# Side-chain replacements in a nanobody designed against a BON domain protein

The target was a BON domain-containing protein from Planctomycetia.

Target sequence: MTKSNIRPLLEEIESKARSLLSSSPISELRRLKIESADDGLCLLGSLSTWHHKQLAQELVRRLSPAPIPIRNLTSVRSEYER

Starting nanobody, numbered sequentially along the chain: QVQLVESGGGLVQAGGSLRLSCAASRSTFGSFVMGWYRQAPGKQRELVADILTRGIIVYADSVKGRFTIARDNAKNTAYLQMNSLKPEDTAVYYCNAILADPSGNSLWGQGTQVTVSS

Here is the predicted structure of the unmutated complex.
Amino acid sequence: MTKSNIRPLLEEIESKARSLLSSSPISELRRLKIESADDGLCLLGSLSTWHHKQLAQELVRRLSPAPIPIRNLTSVRSEYER
Amino acid sequence: QVQLVESGGGLVQAGGSLRLSCAASRSTFGSFVMGWYRQAPGKQRELVADILTRGIIVYADSVKGRFTIARDNAKNTAYLQMNSLKPEDTAVYYCNAILADPSGNSLWGQGTQVTVSS
């Protein structure tokens, strides 16, 4: 698969991910940002729990029938940092 | 307690059709994500189709044009219409759901066998 073939796929997945996350019942997921990077996607934002970090990655993964790199760069706020 | 119940599997000749159903047994929430995965003997489980809120649908390339996923949000039920079946579609088909609750936990069904004979 050439670079030109993967870019339309990445753009479609990115668009679907923004739409999906904006409709989530979990408000923190609605605020996440998705950015394209080389041959994959990056997830960005601040989350309160590890569970929400894992869920965000799972949701984006489900949008692609092929394995693409997903870099989960979200941070989890520690309750000890409050 | 919410459970997923699959139905509609079976034996069918190549070129035939089957319709799978997956229902959440009890839920005070609608479904956020519903989908179908399949696993053939000796292979890894793979995504077949997802149907999400806001009209987002994803198909595996191997089933595009042959399978159609739909959902009935009022019943928390998803359907997979499988047409033009091929022997390579033989697998156990699993329903998966993420309900529209704040926890976001994923639920799996026990699977239904689909066998396509040549």

All structures and binding effects described here were computed, and none was measured.

Trial 1. Three replacements in the nanobody, serine 31 to proline and phenylalanine 32 to tryptophan in CDR1 and serine 103 to arginine in CDR3, were together predicted to be helpful. The starting design had no reliable binding orientation, whereas the variant settled into one. Trp32 lay against the target's Leu20, Ser24, Pro25, Ile26, Leu29 and Leu59, a mostly nonpolar patch well suited to a broad indole ring. The backbone of Arg103 hydrogen-bonded to target His51, while Pro31 made no lasting contact. The three shared the credit, and this variant became the baseline.

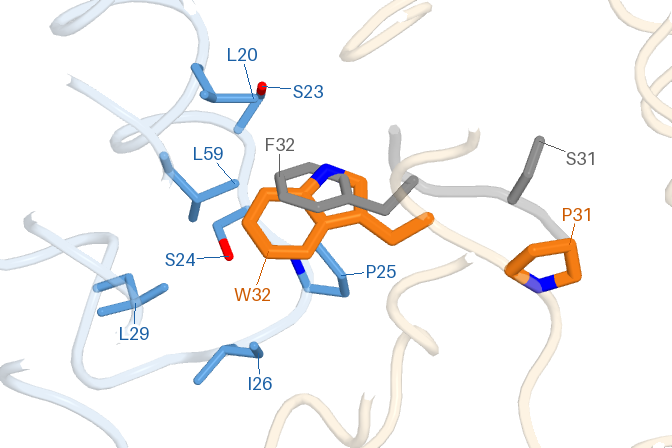
Phenylalanine 32 to tryptophan and serine 31 to proline, with old side chains in gray, new ones in orange, and target residues, including Leu20, Pro25, Ile26, Leu29 and Leu59, in blue. Only one of the repeated predictions is pictured each time, with dashes for its possible hydrogen bonds; some don't hold up in repeat predictions, and the text doesn't count them.

Trial 2. Changing proline 102 to leucine in CDR3 was expected to hurt. Pro102 had formed a backbone hydrogen bond with target His52, and the variant could not be placed on the target with confidence. Leucine offers the same carbonyl group, so the likelier cause was removal of the proline ring, which restricts the backbone and may have kept that group aligned.

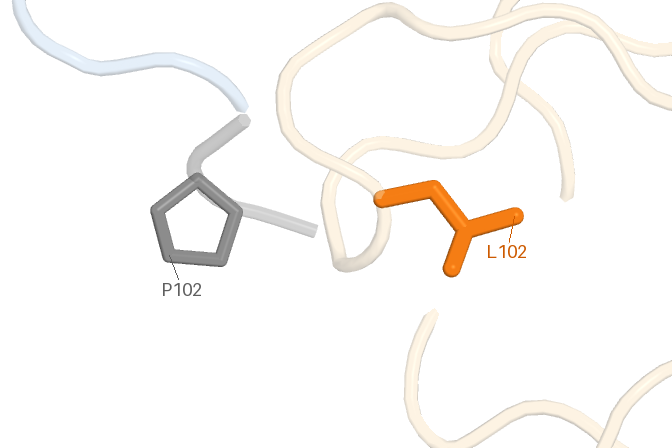
Proline 102 to leucine, overlaid on the baseline pose, with no target residue near enough to show.

Trial 3. Replacement of valine 33 to tyrosine in CDR1 gave a large predicted loss. Val33 had only grazed the target's Leu59 and Arg62, yet with tyrosine no dependable complex emerged. The space beside these residues was probably too small for an aromatic ring.

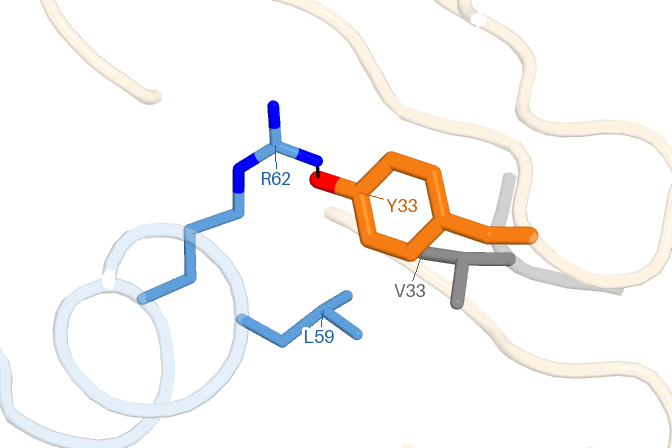
Valine 33 to tyrosine, beside target Leu59 and Arg62.

Trial 4. Tryptophan 32 to valine, arginine 103 to glutamine and glycine 104 to valine were jointly predicted to be very damaging. The binding orientation became uncertain. Valine was too small to cover the patch under Trp32, and a branched side chain may have crowded the spot where Gly104 brushed the target's Ile26, His51 and Leu55. With Arg103 also changed, no single cause could be assigned.

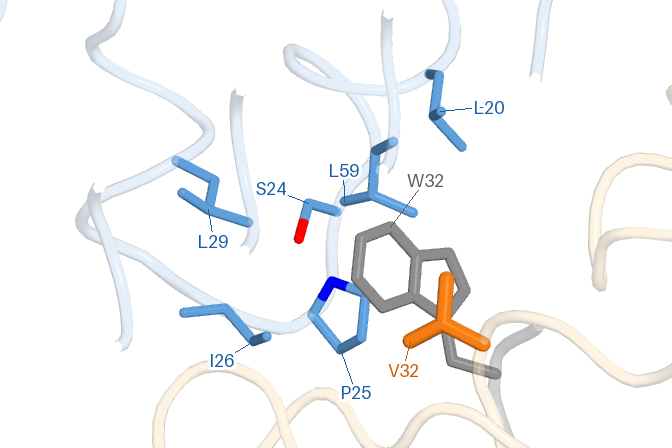
Tryptophan 32 to valine, overlaid on the baseline pose among target Leu20, Ser24, Pro25, Ile26, Leu29 and Leu59.

Trial 5. On its own, arginine 103 to leucine was predicted to be very harmful. Arg103 had bonded to target His51 through its backbone, which leucine could in principle also do, but the variant had no reliable pose. That bond alone did not explain the result, which suggested that arginine's length or polar tip also mattered.

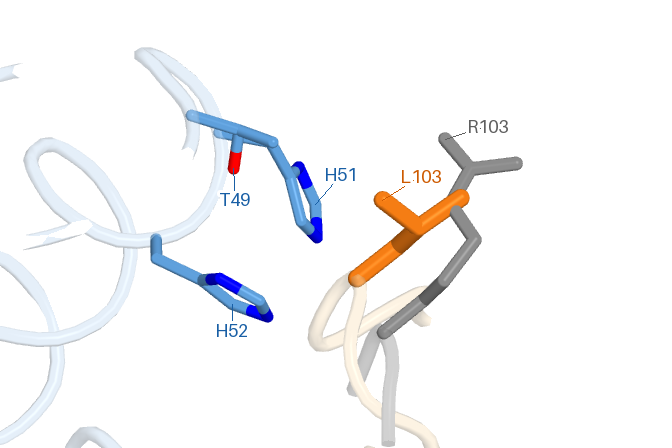
Arginine 103 to leucine, overlaid on the baseline pose near target Thr49, His51 and His52.

Trial 6. The combination of leucine 52 to glutamine in CDR2 with aspartate 101 to glutamate and arginine 103 to isoleucine in CDR3 was expected to hurt greatly. No convincing complex was found. Glutamine put a polar amide where Leu52 had rested on target Leu20, glutamate lengthened a residue that had just reached target Ile26, and position 103 again became nonpolar. Any of these could have contributed.

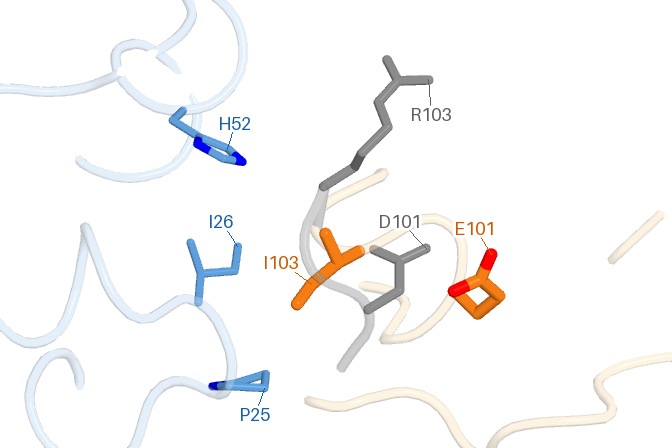
Arginine 103 to isoleucine and aspartate 101 to glutamate, near target Pro25, Ile26 and His52.

Trial 7. Changing asparagine 105 to threonine in CDR3 produced a large predicted gain. Neither residue touched the target consistently, but nearby Arg103 now packed against target His51. Threonine branches close to the backbone and favors extended conformations, so it may have helped indirectly by shaping the loop. The replacement was carried into the baseline.

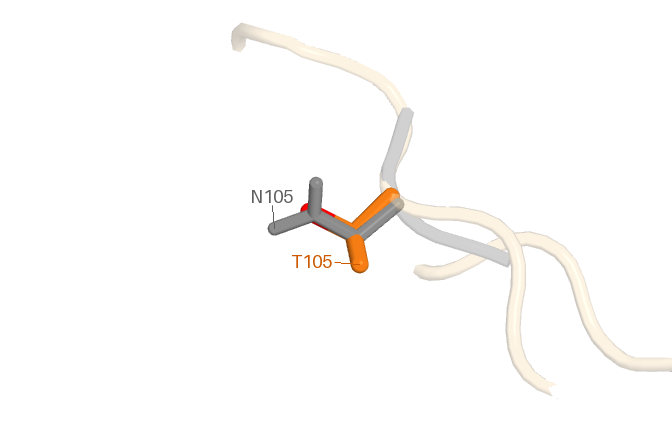
Asparagine 105 to threonine, with no target residue within drawing range.

Trial 8. Tryptophan 32 to phenylalanine, valine 33 to isoleucine and arginine 103 to serine were predicted to be highly damaging as a set. Two of these restored starting residues and, like the starting design, the variant lacked a well-defined pose. It gave up both the indole on the target's nonpolar patch and the arginine against target His51, so little could be concluded about Ile33.

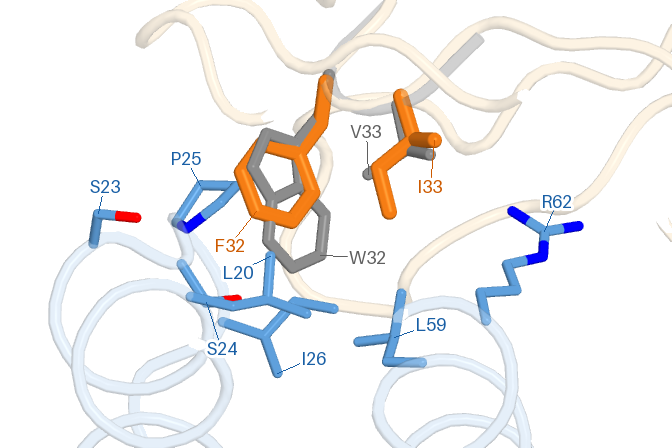
Tryptophan 32 to phenylalanine and valine 33 to isoleucine, with target residues including Leu20, Pro25, Ile26, Leu59 and Arg62.

Trial 9. A large predicted loss followed valine 58 to alanine and tyrosine 59 to methionine in CDR2, made with proline 102 to isoleucine. In the baseline, Val58 rested on target Leu63, Tyr59 skimmed target Pro65, and Pro102 bonded to target His52. The variant's placement was unresolved. Shortening Val58 and removing the proline ring were both plausible causes, but the trial did not separate the three replacements.

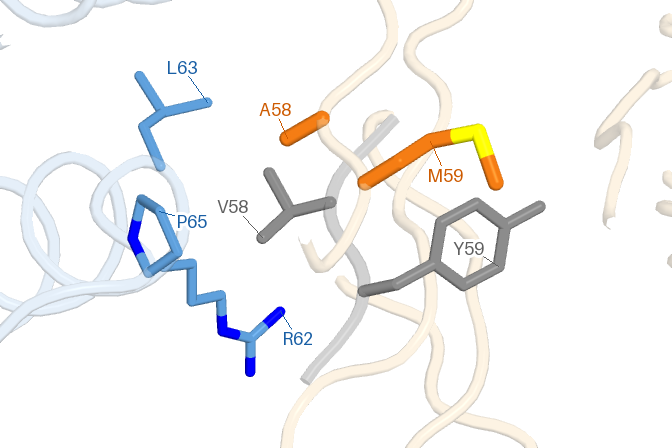
Valine 58 to alanine and tyrosine 59 to methionine, near target Arg62, Leu63 and Pro65.

Trial 10. Asparagine 96 to glycine, at the base of CDR3, was predicted to be harmful. Asn96 had hydrogen-bonded to target Arg62, whereas glycine made no persistent contact. An amide oxygen is a good acceptor for arginine's guanidinium group, and its removal probably accounted for the loss, perhaps along with added backbone flexibility.

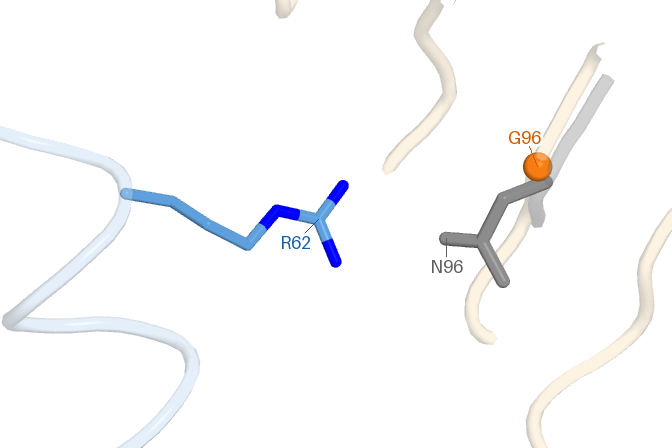
Asparagine 96 to glycine, next to target Arg62.

Trial 11. Changing arginine 103 to proline was expected to hurt severely. Arg103 had by now formed backbone hydrogen bonds with the target's His51 and His52 as well as lying against His51, and the variant had no trustworthy orientation. Proline lacks both the long side chain and a backbone NH, and it may also have bent the loop away from the histidines.

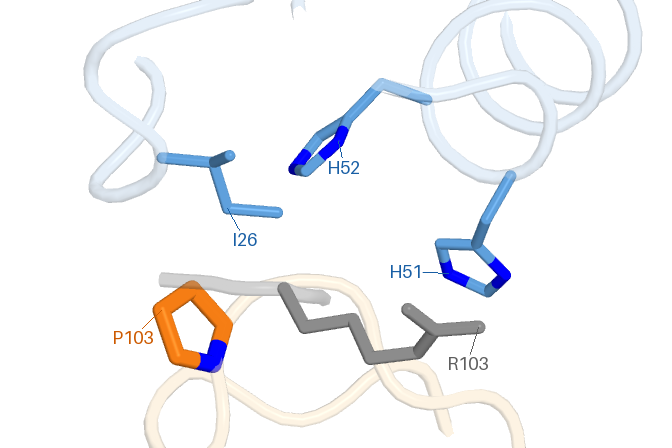
Arginine 103 to proline, overlaid on the baseline pose near target Ile26, His51 and His52.

Trial 12. Isoleucine 56 to valine in CDR2 gave a predicted loss. Ile56 had packed against target Lys16, whose long hydrocarbon stem can serve as a nonpolar surface. Valine, one carbon shorter, lost that contact and only brushed target Leu63. The position appeared to need isoleucine's extra reach.

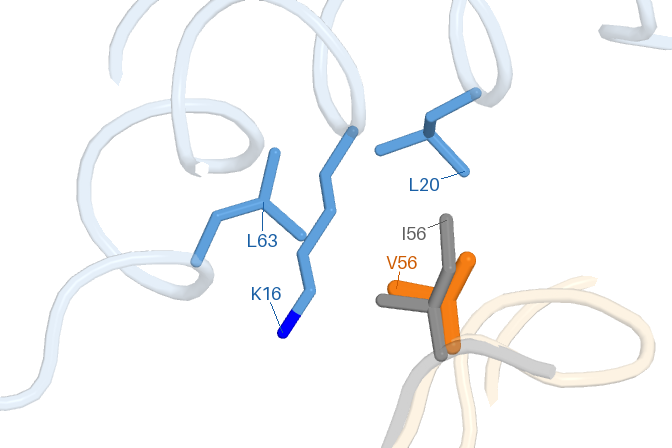
Isoleucine 56 to valine, with target Lys16, Leu20 and Leu63.

Trial 13. Valine 58 to tryptophan was predicted to be strongly damaging. Val58 had fitted against target Leu63, but the tryptophan variant could not be positioned reliably. Both side chains are hydrophobic, so the likely problem was the bulk of the indole.

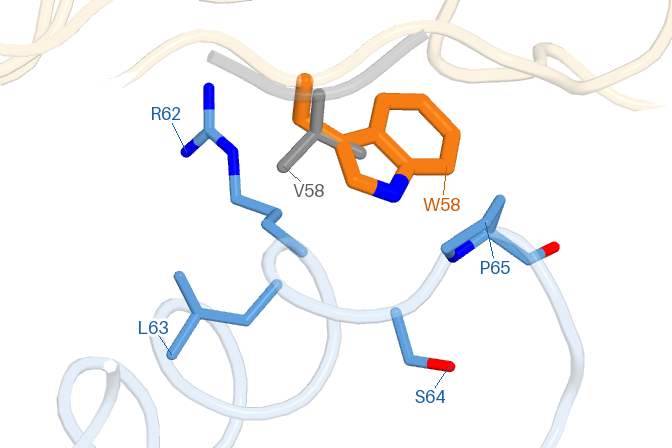
Valine 58 to tryptophan, overlaid on the baseline pose beside target Arg62, Leu63, Ser64 and Pro65.

Trial 14. Arginine 54 to proline in CDR2 was predicted to be advantageous. Neither residue had a steady partner on the target, so direct contacts did not explain the gain. Proline may have stiffened the turn between the nanobody's Leu52 and Ile56, both of which touched the target. This variant became the baseline.

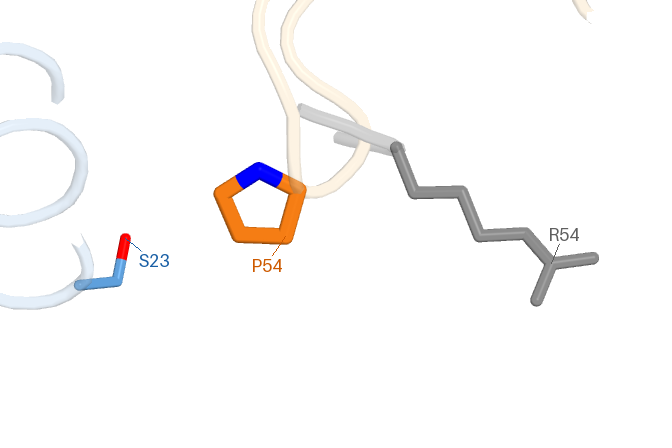
Arginine 54 to proline, near target Ser23.

Trial 15. Tryptophan 32 to valine, now made alone, was predicted to be very harmful. Of the patch that Trp32 had covered, valine reached only target Pro25. The wider interface also shifted: framework residue Tyr37 lost its hydrogen bond and packing with target Arg62, and Ile98 in CDR3 left target Leu55. New contacts from Val33 and Ile98 to Arg62, and from Ile56 to target Leu20, did not compensate. The indole thus seemed to position the whole nanobody.

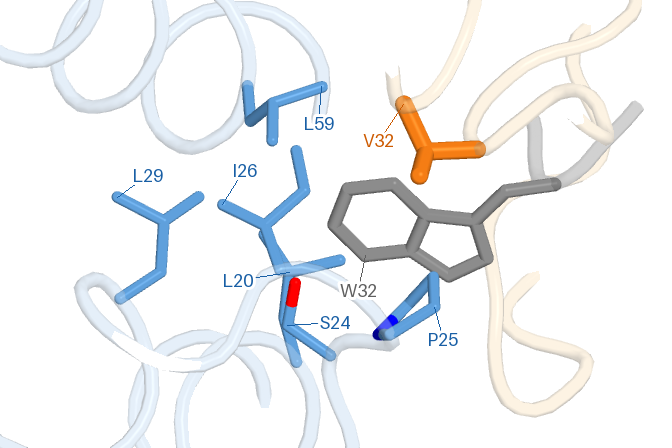
Tryptophan 32 to valine, facing target Leu20, Ser24, Pro25, Ile26, Leu29 and Leu59.

Trial 16. Valine 33 to isoleucine was predicted to be tolerated, with essentially no change. Ile33 kept the light contacts with the target's Leu59 and Arg62 and also grazed Leu20, while the nanobody's Ile98 ceased to pack on Leu59. The site apparently had room for one more carbon, though not for the ring tried in trial 3. The baseline kept valine.

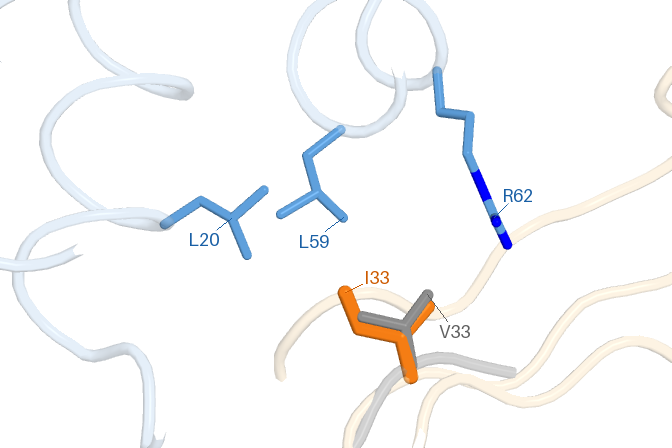
Valine 33 to isoleucine, with target Leu20, Leu59 and Arg62.

Trial 17. Together, threonine 28 to serine in CDR1, tryptophan 32 to phenylalanine and arginine 103 to proline gave a large predicted loss. Position 28 stayed clear of the target, and Phe32 covered most of the patch but missed target Leu29. Pro103 leaned on target His52 in place of arginine's bonds and packing with His51, and both Pro102 and Gly104 lost their backbone hydrogen bonds. Ile98 traded target Leu59 for Arg62, and Ile56 gained target Leu20. Since Pro103 alone had been damaging in trial 11, the cost of phenylalanine remained uncertain.

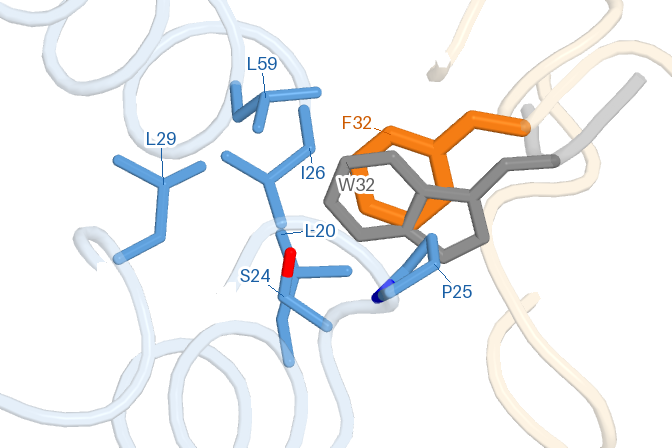
Tryptophan 32 to phenylalanine, against target Leu20, Ser24, Pro25, Ile26, Leu29 and Leu59.

Trial 18. Aspartate 101 to leucine was expected to hurt considerably. Asp101 had made only a glancing contact with target Ile26, and leucine made no steady one. The larger changes lay elsewhere: Pro102 lost its backbone bond to target His52, Arg103 lost a hydrogen bond to target His51, and Ile98 left target Leu59, although Ile56 gained target Leu20. Aspartate often stabilizes turns by bonding to nearby backbone groups, and it may have organized CDR3 in this way.

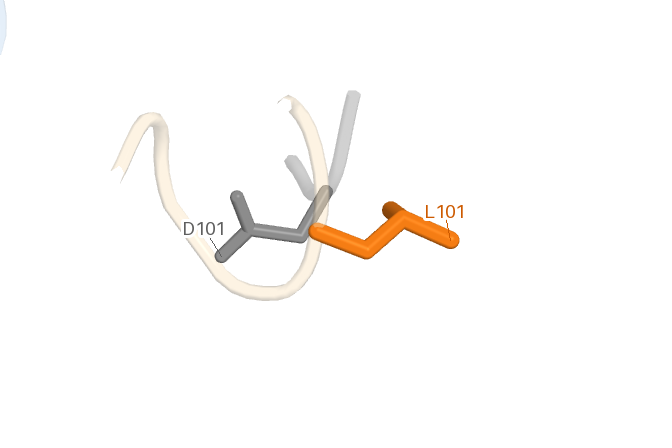
Aspartate 101 to leucine, with no target residue close enough to appear.

Trial 19. Leucine 52 to isoleucine was predicted to be harmful. Leu52 had bridged the target's Leu20 and Leu63, whereas its isomer held only Leu20. Pro54 gained contact with target Ser23, and Ile56 with target Ser19 and Leu20, but Gly104 lost its backbone bond to target His51. Moving the branch point probably shifted CDR2, and the added contacts did not make up for those lost.

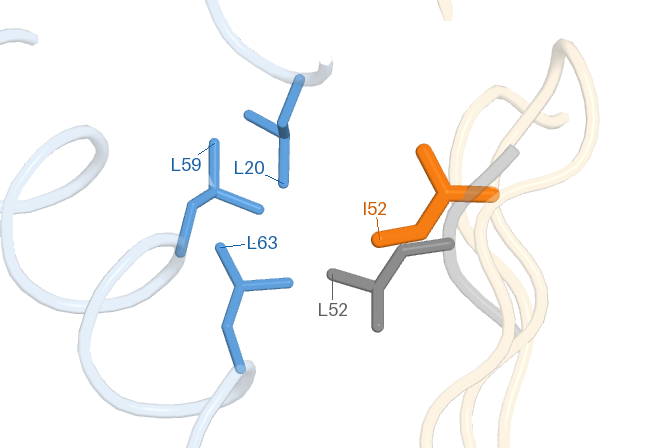
Leucine 52 to isoleucine, among target Leu20, Leu59 and Leu63.

The best design was the baseline established in trial 14. It carried serine 31 to proline, phenylalanine 32 to tryptophan, arginine 54 to proline, serine 103 to arginine and asparagine 105 to threonine. It showed a large predicted gain over the start, although confidence in its modelled interface was only moderate.

Final sequence: QVQLVESGGGLVQAGGSLRLSCAASRSTFGPWVMGWYRQAPGKQRELVADILTPGIIVYADSVKGRFTIARDNAKNTAYLQMNSLKPEDTAVYYCNAILADPRGTSLWGQGTQVTVSS

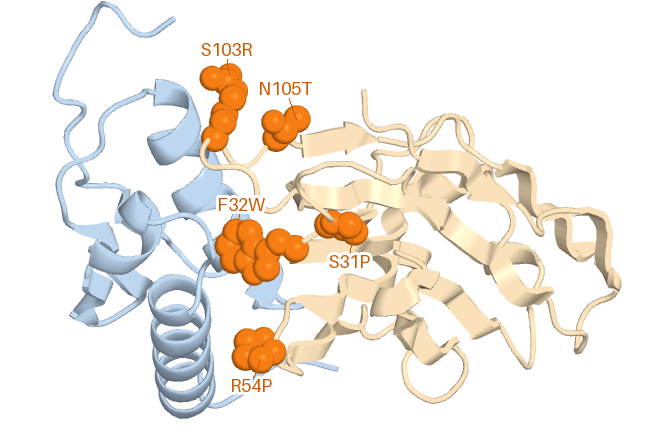
The whole final complex, with the target in pale blue, the nanobody in pale orange and side chains that differ from the start as orange spheres.

The predictions favored a binder that covered the target's nonpolar surface with closely fitting side chains. Position 32 called for a large aromatic, with tryptophan spanning target Leu20, Ser24, Pro25, Ile26, Leu29 and Leu59. Aliphatic residues extended this coverage: Leu52 on target Leu20 and Leu63, Ile56 on Lys16, Val58 on Leu63, Ile98 on Leu55 and Leu59, and Ala100 on Pro25.

Two polar sites completed the modelled interface. Target Arg62 was met by hydrogen bonds from the nanobody's Tyr37 and Asn96 and a salt bridge from Asp50, of which only Asn96 was tested by replacement. Target His51 and His52 were held by the backbone of Pro102, Arg103 and Gly104, with the arginine side chain also engaging His51. Asp101, Thr105 and Pro54 were favored despite little or no contact, probably because they shaped the loops.

The changes to avoid, according to the predictions, were bulky aromatics at 33 or 58, valine at 32 or 56, isoleucine at 52, glycine at 96, leucine at 101 or 102, and loss of the arginine at 103.